# Fitting a Helix to a Greasy Groove with Charged Edges

The target is a probable Brix domain-containing ribosomal biogenesis protein from Euryarchaeota, possibly just one domain of it. The site poses a mixed chemical problem. Its middle is greasy, with Leu31, Leu36, Phe38, Ile40, Ile103, Phe105 and Ile110 close together. Its rim is charged: Arg24, Lys28 and Lys57 are basic, while Glu107, Glu112 and Asp113 are acidic. A binder has to cover the grease, satisfy the polar groups of the strand around Tyr39, and avoid putting the wrong charge in the wrong place.

Target sequence: MQRQFQHVSMMLISTSRRPSTRTRSFVKELLGVIPLSFYITRGKKSIEELKDIAVLKGCRRLMIVESKDGNPSALSFMYVDKKDWKWIGVIDINVSLRREMKIHFNESLIDEDIRFFIKGEKDEEFEFIKDMFYCDDYEEDLDSSVIVWDGSFINFSRVDISKELIGPKLKILSWKRSY

The starting binder is a 64-residue protein made of three helices. Helix 1 supplies most of the contacts, helix 2 adds a few, and helix 3 contributes Trp62, which sits against the target's Lys57.

Starting binder: MRRYTRRQAEFRFLYLYSRYQLLREDADRDPEGRAEFERLLRELEDFFARAGPEYRRRFEAWTR

In silico complex, binder last:
């Protein structure tokens, strides 16, 4: 059961309490572009309870999607492992959903061997995004989901089908590492 | 009917479970949301038929 994919992220995604419909739609789009991600309803669970679920399910990351005024507003990332867990960063965002741009995204995910890569100019922000999403540097000729970093936006694509961007578009407003 | 390898079934289970969690709160808000949720329920039944009964039991345990 161990040793599936080098650098394939196991990620639990949840939200702040009482997520809006728009926030749930955003999470649904993230599930379609982040390999091996899954969602647990926040409900009345504490962050510690969500962390315990992430550990039990073998995740390397926990992501909390925060909302402000009914919109996704930030991504908070936790490092998770059987012996240790800690907050590692936050990205303040403004989100454009693909459904709002009238781009249809196939909701069926069939790929067992999909890689998760990032490409773009390798600056400090690039390295931070790579670390938060737990992905690797882009490699050609592999079926993959790819973060396309353009200096201002996080976009997603599937390299094996087209050059078109899919999933949500995230404008980075600010970011910081956490203690 | 196409069978899943264990690895395929594990990935699809996570995906379907997540969509169930996201969609069930919104299913009764409008006809489009309900239609999407009903399609998901059919996808789940098809998955259980292809993947085996242990996945249905796990799904039920996870949704309790």
């Amino acid at each position: 059961m161990q040793r599936q994919f080098q650098h394939v992220s196991m990620m639990l995604i949840s939200t702040s309490r009482r997520p809006s419909t728009r926030t749930r739609s955003f999470v649904k789009e993230l599930l379609g572009v982040i390999p091996l991600s899954f969602y647990i309803t926040r409900g009345k669970k504490s962050i510690e309870e969500l962390k315990d679920i992430a550990v039990l399910k073998g995740c390397r990351r926990l992501m909390i999607v925060e909302s402000k005024d009914g919109n996704p507003s930030a991504l908070s990332f936790m490092y998770v492992d059987k012996k240790d867990w800690k907050w590692i960063g936050v990205i303040d965002i403004n989100v454009s959903l693909r459904r709002e741009m009238k781009i249809h995204f196939n909701e069926s995910l069939i790929d067992e061997d999909i890689r998760f890569f990032i490409k773009g100019e390798k600056d400090e922000e690039f390295e931070f995004i790579k670390d938060m999403f737990y992905c690797d540097d882009y490699e050609e000729d592999l079926d993959s989901s790819v973060i396309v970093w353009d200096g201002s936006f996080i976009n997603f694509s599937r390299v094996d089908i087209s050059k078109e961007l899919i999933g949500p578009k995230l404008k980075i407003l600010s970011w910081k590492r956490s203690y | 009917m196409r069978r899943y390898t264990r690895r395929q079934a594990e990935f699809r289970f996570l995906y379907l479970y997540s969509r169930y969690q996201l969609l069930r709160e919104d299913a009764d808000r409008d006809p489009e949301g309900r239609a999407e949720f009903e399609r998901l329920l059919r996808e789940l039944e098809d998955f259980f038929a292809r993947a085996g009964p242990e996945y249905r039991r796990r799904f039920e345990a996870w949704t309790r």

The structures and the binding outcomes described here all come from computation; nothing was measured in a laboratory. Each round changes the best design so far, and a change is carried forward only if the prediction improves.

## Leu22Ala

Change: Leu22Ala. Predicted effect on the binder's hold on the target: much looser. Leu22, on helix 1, sits against the target's Arg24, Val27, Lys28 and Tyr39. With alanine there, the model no longer places the binder reliably at the site. The likely reason is size: alanine is nonpolar too, but too small to fill the space leucine occupied. Leu22 stays.

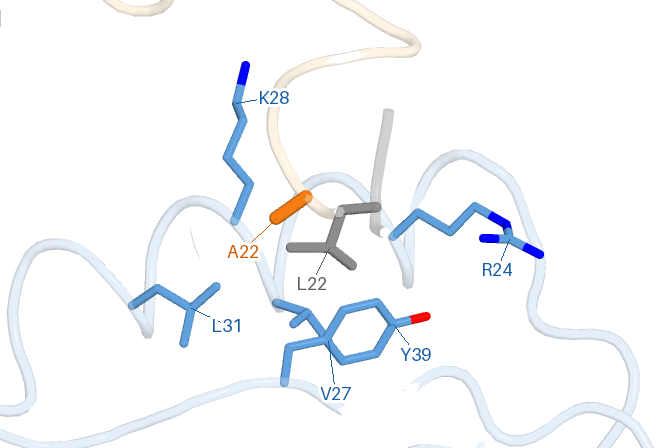
Leu22Ala on the binder, with the old side chain in gray, the new one in orange, and the target's Arg24, Val27, Lys28, Leu31 and Tyr39 in blue. Only one of the repeated predictions is pictured each time, with dashes for its possible hydrogen bonds; a bond that most other predictions lack is treated as absent in the text.

## Arg19Phe

The binder is altered by Arg19Phe, and its grip on the target is predicted to tighten. Arg19, on helix 1, formed a salt bridge with the target's Glu107. Phe19 instead lies against Lys28, Leu31 and Ile103, and the binder shifts in its modelled pose. The binder's Arg12 now pairs with Glu107, so that acid keeps a partner. A plausible reading is that a large aromatic ring suits this greasy spot better than a charge does. Phe19 is carried forward.

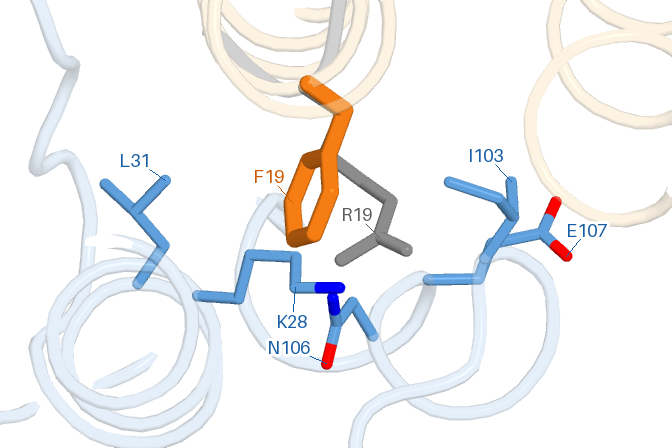
Arg19Phe on the binder, near the target's Lys28, Leu31, Ile103, Asn106 and Glu107.

## Gln21Tyr

A quick pass on Gln21Tyr: it seems to hurt binding, by prediction. Gln21 hydrogen-bonds to the backbone of the target's Tyr39 and Thr41 and to the Thr41 side chain, while also touching Tyr39 and Ile40. Tyr21 keeps only the contact with Tyr39. Elsewhere, the binder's Arg7 loses its salt bridge with Glu112. The bulkier tyrosine probably can't replace the polar contacts glutamine made. Gln21 stays.

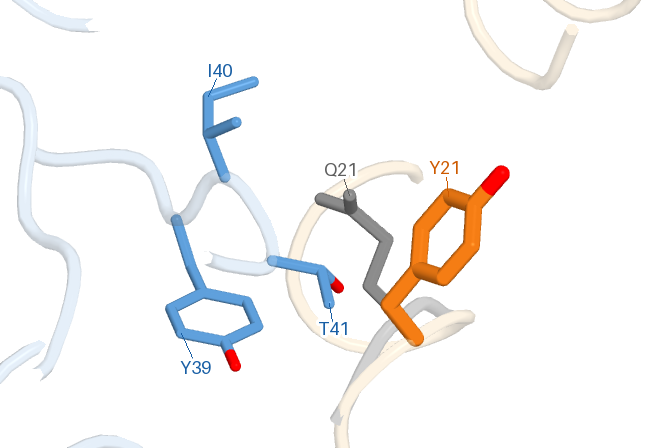
Gln21Tyr on the binder, beside the target's Tyr39, Ile40 and Thr41.

## Phe11Ile, Glu25Ala and Pro31Glu

The complex formed by the target and the binder bearing Phe11Ile, Glu25Ala and Pro31Glu is predicted to be tighter than with the best design so far. On helix 1, Ile11 keeps Phe11's contacts with the target's Leu36 and Glu112 but loses the one with Ile110. Ala25 still touches Arg24, without the salt bridge Glu25 made. Residue 31, at the start of helix 2, has no steady contact before or after. The contacts listed shrink rather than grow, so they don't explain the gain, and the three mutations can't be credited separately. All three are carried forward.

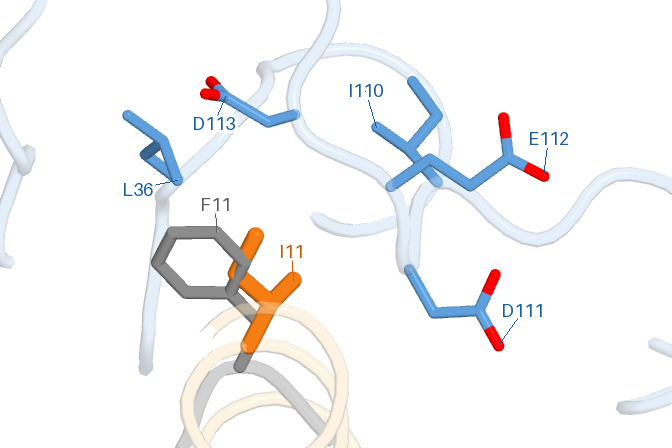
Phe11Ile on the binder, facing the target's Leu36, Ile110, Asp111, Glu112 and Asp113.

## Arg12Val, Phe19Met and Glu36Arg

Once the variant with Arg12Val, Phe19Met and Glu36Arg is adopted, the binder is predicted to bind the target more loosely. Val12 gains a contact with the target's Ile110. Met19, however, keeps only Lys28 from a set that also included Leu31, Ile103 and Phe105. On helix 2, Glu36 had a marginal contact with Lys28, and Arg36 has none that lasts. The thinner contacts at 19 may matter most, but this round can't separate the three. None is kept.

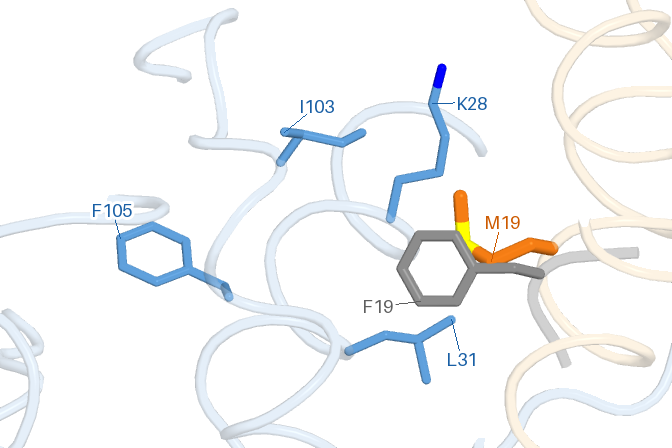
Phe19Met on the binder, near the target's Lys28, Leu31, Ile103 and Phe105.

## Arg29Tyr

Arg29Tyr vs. the best design so far: weaker, by prediction. Residue 29 lies toward the end of helix 1, at the edge of the interface. Both the arginine and the tyrosine make only glancing contact with the target's Thr21, so the contacts don't account for the loss. Arg29 stays.

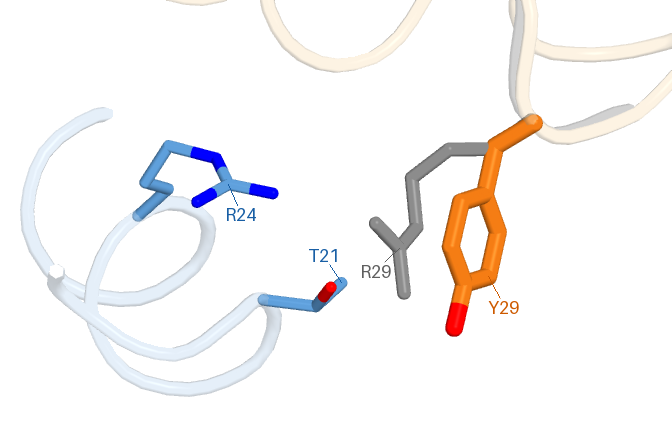
Arg29Tyr on the binder, near the target's Thr21 and Arg24.

## Glu36Leu

Change: Glu36Leu. Predicted effect on the binder's hold on the target: neither tighter nor looser, to within a small margin. Glu36 only grazes the target's Lys28, whereas Leu36 rests against Ile103. The binder's Arg39 also picks up a hydrogen bond to the backbone of Ile103 and a contact with Phe105. More contacts, then, but no predicted gain. Perhaps giving up a negative charge near Lys28 offsets them. Glu36 stays.

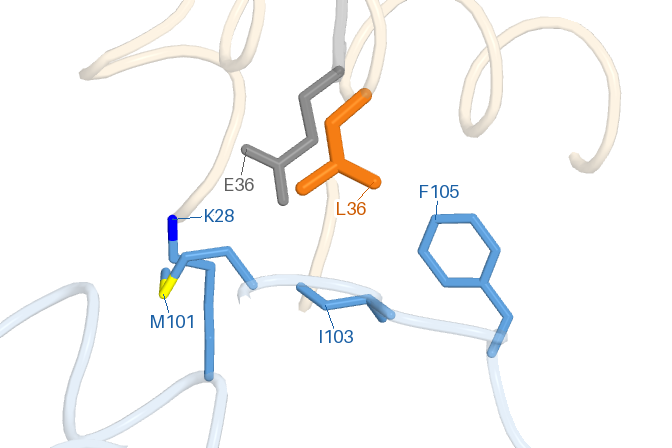
Glu36Leu on the binder, with the target's Lys28, Met101, Ile103 and Phe105.

## Phe19Arg

The binder is altered by Phe19Arg, and its grip on the target is predicted to loosen. This restores the starting residue at position 19, now in a design that has changed around it. Phe19 touches the target's Lys28, Leu31, Ile103 and Phe105; Arg19 makes no steady contact at all. A positive charge is likely a poor fit among greasy residues and beside a lysine. Phe19 stays.

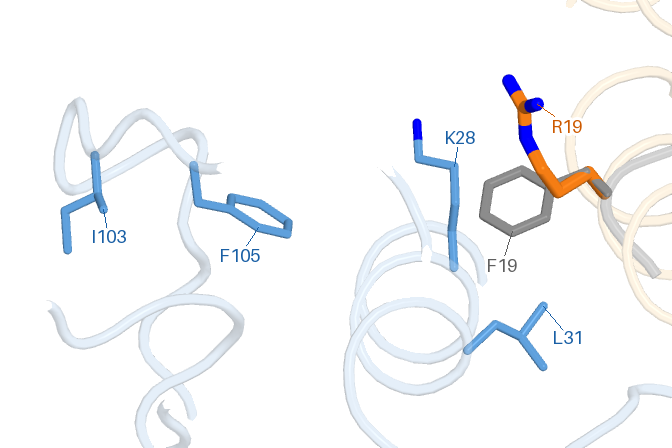
Phe19Arg on the binder, with the target's Lys28, Leu31, Ile103 and Phe105.

## Ser18Asp

A quick pass on Ser18Asp: it seems to hurt binding badly, by prediction. Ser18, on helix 1, hydrogen-bonds to the backbone of the target's Tyr39 and sits against that residue. With aspartate, the model finds no dependable placement for the binder. The probable cause is a larger, negatively charged group where a small neutral one fitted. Ser18 stays.

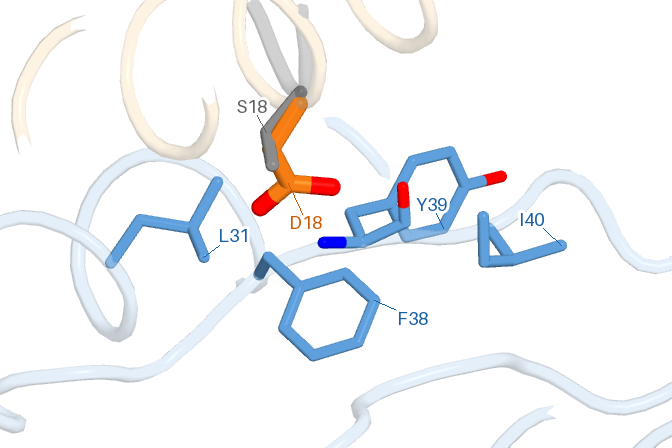
Ser18Asp laid onto the earlier design's pose, near the target's Leu31, Phe38, Tyr39 and Ile40.

## Arg39Ala

The complex formed by the target and the binder bearing Arg39Ala is predicted to be tighter than with the best design so far. Residue 39 is on helix 2, and neither the arginine nor the alanine has a steady contact with the target. The contacts therefore leave the gain unexplained. Ala39 is carried forward.

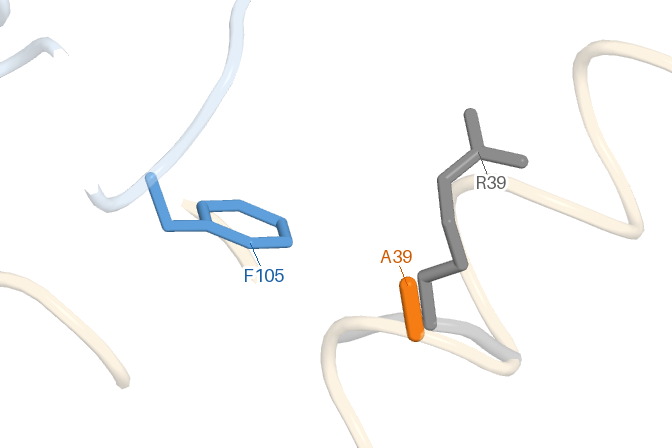
Arg39Ala on the binder, with the target's Phe105.

## Ile11Asn

Once the Ile11Asn variant is adopted, the binder is predicted to bind the target much more loosely. Ile11 nestles against the target's Val8, Leu36 and Ile110. Asn11 gains a hydrogen bond to the backbone of Leu36 but loses Val8 and Ile110. The binder's Arg7 also drops its hydrogen bond to the backbone of the target's His7. One new polar contact probably doesn't repay putting a polar side chain in a greasy pocket. Ile11 stays.

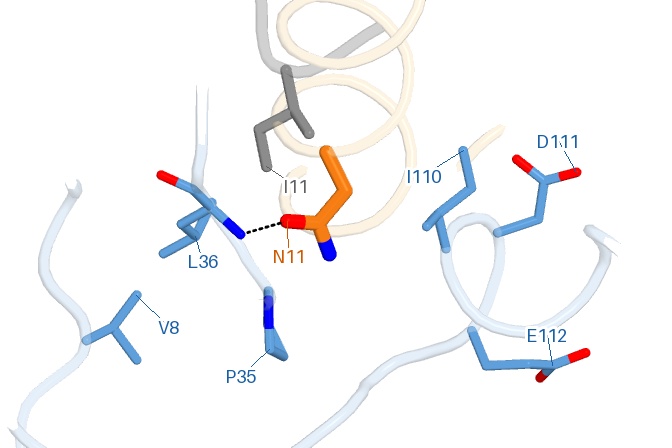
Ile11Asn on the binder, with the target's Val8, Pro35, Leu36, Ile110, Asp111 and Glu112.

## Leu22Met

Leu22Met vs. the best design so far: far weaker, by prediction. Met22 still touches the target's Val27, Lys28 and Tyr39, and its backbone hydrogen-bonds to Arg24 where leucine's side chain used to rest. But the pose shifts, and near the other end of the helix the binder's Glu10 and Ile11 both lose Val8. Methionine is as greasy as leucine but longer and unbranched, so shape may be the issue. The local contacts alone don't explain so large a drop. Leu22 stays.

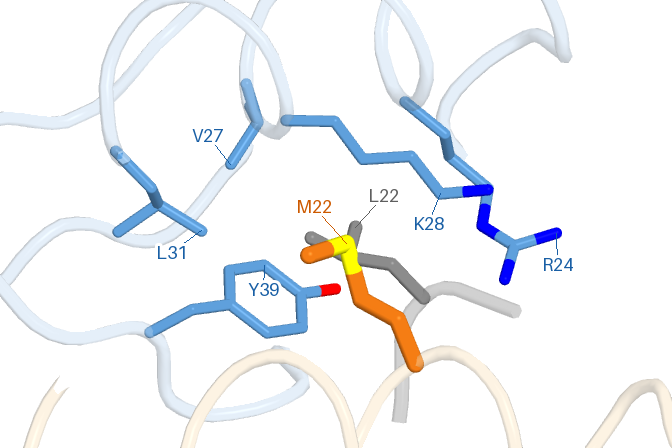
Leu22Met on the binder, with the target's Arg24, Val27, Lys28, Leu31 and Tyr39.

## Phe19Asn

Change: Phe19Asn. Predicted effect on the binder's hold on the target: looser. Asn19 keeps Lys28 but loses Leu31 and Ile103. The pose moves, and the binder's Gln21 loses its hydrogen bonds to the backbone of Tyr39 and Thr41. A new salt bridge between the binder's Glu36 and the target's Arg99 doesn't make up for it. Asparagine is likely too small and too polar here. Phe19 stays.

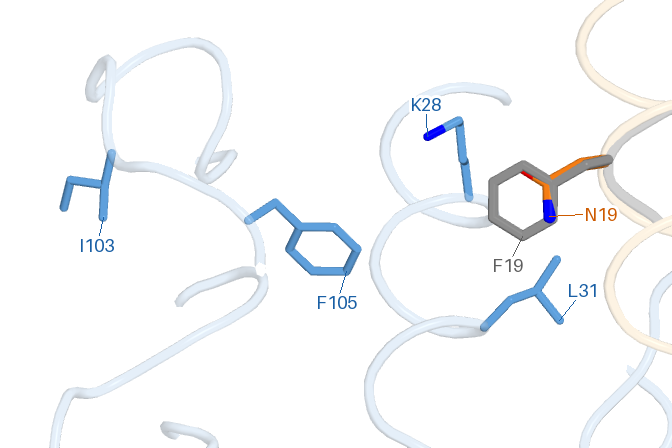
Phe19Asn on the binder, with the target's Lys28, Leu31, Ile103 and Phe105.

## Ile11Phe, Phe19Arg and Ala25Glu

The binder is altered by Ile11Phe, Phe19Arg and Ala25Glu, and its grip on the target is predicted to loosen greatly. Phe11 trades the target's Val8 and Ile110 for Met10 and Glu112, keeping Leu36. Arg19 merely grazes Ile103. Glu25 regains a salt bridge with Arg24, yet the pose shifts and Gln21 loses its hydrogen bond to the backbone of Tyr39. Phe19Arg also hurt when tried alone, so it probably contributes; the shares of the other two are unknown. None is kept.

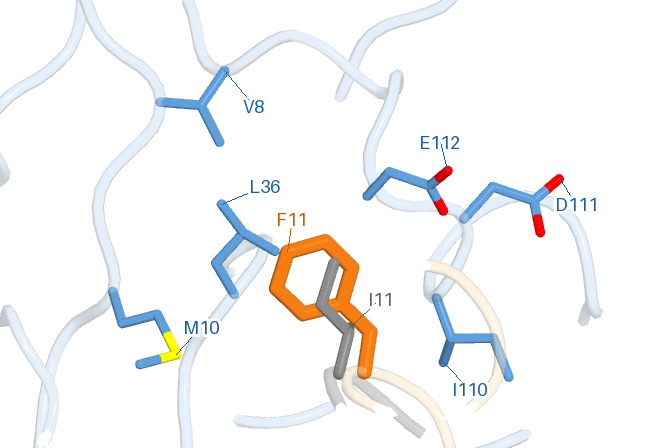
Ile11Phe on the binder, with the target's Val8, Met10, Leu36, Ile110, Asp111 and Glu112.

## Leu40Lys

A quick pass on Leu40Lys: it seems roughly binding-neutral, by prediction. Leu40, on helix 2, rests against the target's Phe105. Lys40 has no steady contact, and in the shifted pose Phe19 loses Ile103. That the prediction barely moves suggests the Phe105 contact adds little here. Leu40 stays.

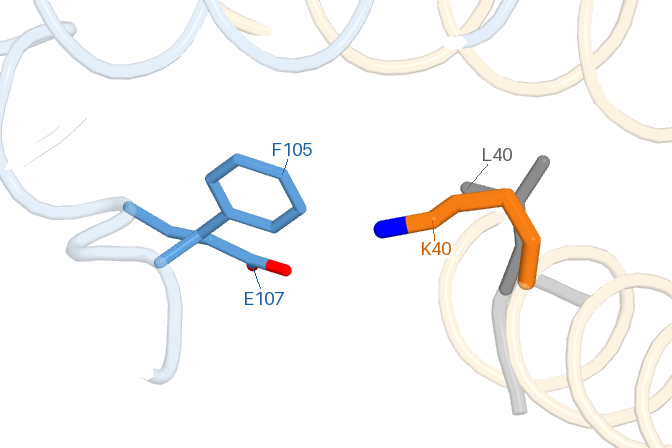
Leu40Lys on the binder, with the target's Phe105 and Glu107.

## Ile11Leu

The complex formed by the target and the binder bearing Ile11Leu is predicted to be about as tight as with the best design so far. Leu11 keeps the target's Leu36 and Ile110 and swaps Val8 for Met10. The two side chains are similar in size and equally nonpolar, which probably explains the tie. Ile11 stays.

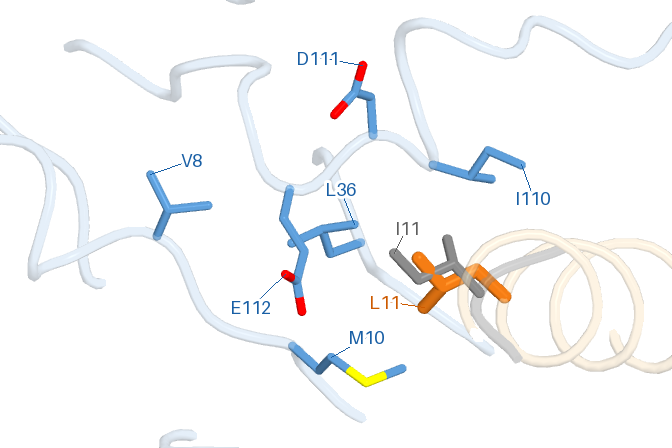
Ile11Leu on the binder, with the target's Val8, Met10, Leu36, Ile110, Asp111 and Glu112.

## Arg29Asp, Glu36Arg and Leu40Ala

Once the variant with Arg29Asp, Glu36Arg and Leu40Ala is adopted, the binder is predicted to bind the target about as before. Arg29 gives up a hydrogen bond to Thr21, and Asp29 only brushes Thr21 and Arg24. Arg36 exchanges a salt bridge with Lys28 for one with Glu100 and also touches Ile103. Ala40 loses Phe105. Gains and losses may cancel, though the round can't show which matter. None is kept.

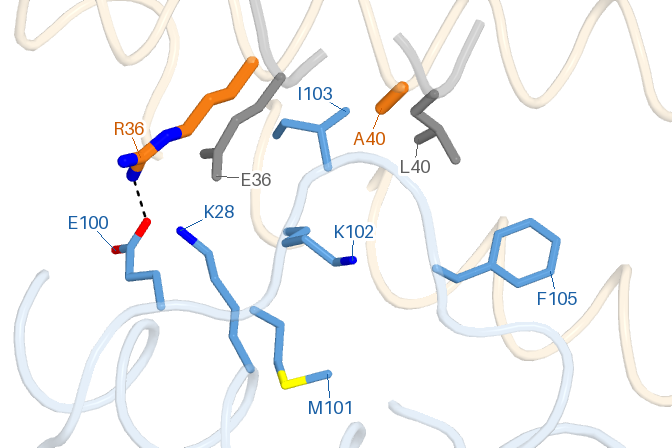
Glu36Arg and Leu40Ala on the binder, with the target's Lys28, Glu100, Met101, Lys102, Ile103 and Phe105.

## Glu43Met

Glu43Met vs. the best design so far: roughly equivalent, by prediction. On helix 2, Glu43 scarcely meets the target's Phe105, while Met43 sits against it. Other contacts fall away, among them Tyr17 with Ile40 and Trp62 with Lys57, which may offset the gain. Glu43 stays.

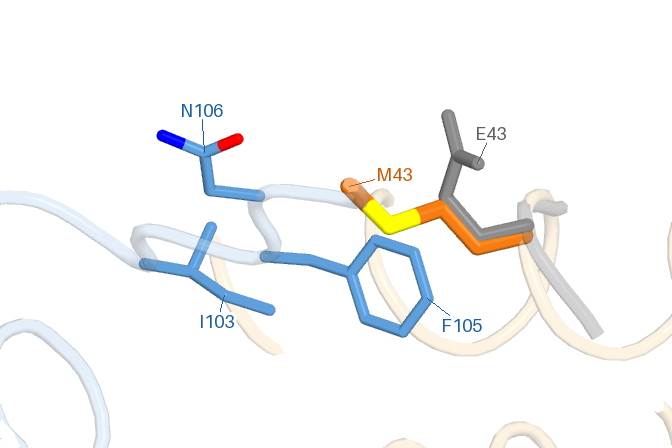
Glu43Met on the binder, with the target's Ile103, Phe105 and Asn106.

## The final design

The best design overall is the one reached with Arg39Ala. It differs from the start by Phe11Ile, Arg19Phe, Glu25Ala, Pro31Glu and Arg39Ala, and it is predicted to bind far better than the starting binder.

Final binder: MRRYTRRQAEIRFLYLYSFYQLLRADADRDEEGRAEFEALLRELEDFFARAGPEYRRRFEAWTR

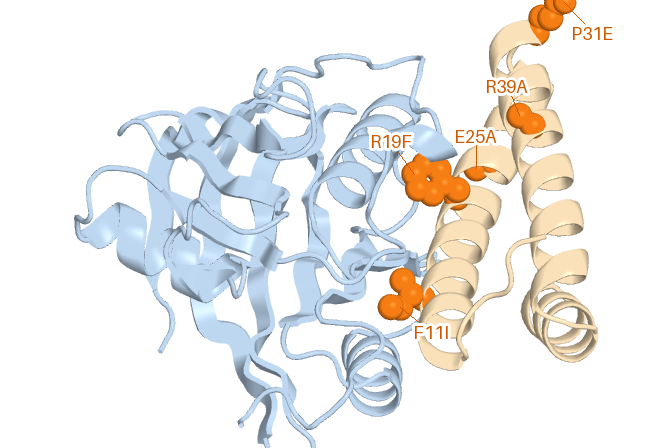
The whole final complex, with the target in pale blue, the binder in pale orange, and the side chains that differ from the start shown as orange spheres.

## What this target wants from a binder

The predictions favor a binder whose first helix carries the interface. Position 22 wants leucine: both a smaller and a longer nonpolar residue cost a great deal. Position 19 wants a large aromatic. Phenylalanine beat arginine and asparagine in single swaps, while methionine lost only in company with other changes. Position 11 wants a branched nonpolar side chain, with isoleucine and leucine about equal and asparagine far worse. Phenylalanine there remains unresolved, because it was never compared on its own.

Beside the target's strand, the needs are polar and specific. The predictions favor a small, neutral serine at 18 over a charged aspartate, and a glutamine at 21, which can hydrogen-bond around Tyr39 and Thr41, over a bulky tyrosine.

Helix 2 is more forgiving. Positions 36, 40 and 43 each accepted a single swap with little predicted change, so new contacts there are no promise of tighter binding. Alanine is favored over arginine at 39, for reasons the contacts don't show. At the edge, tyrosine at 29 is best avoided, while aspartate was tolerated alongside two other changes. The value of Ala25 and Glu31 is still open, since they were adopted together with Ile11.

Above all, avoid placing charged or polar side chains against the greasy center, even when they bring a new hydrogen bond or salt bridge with them.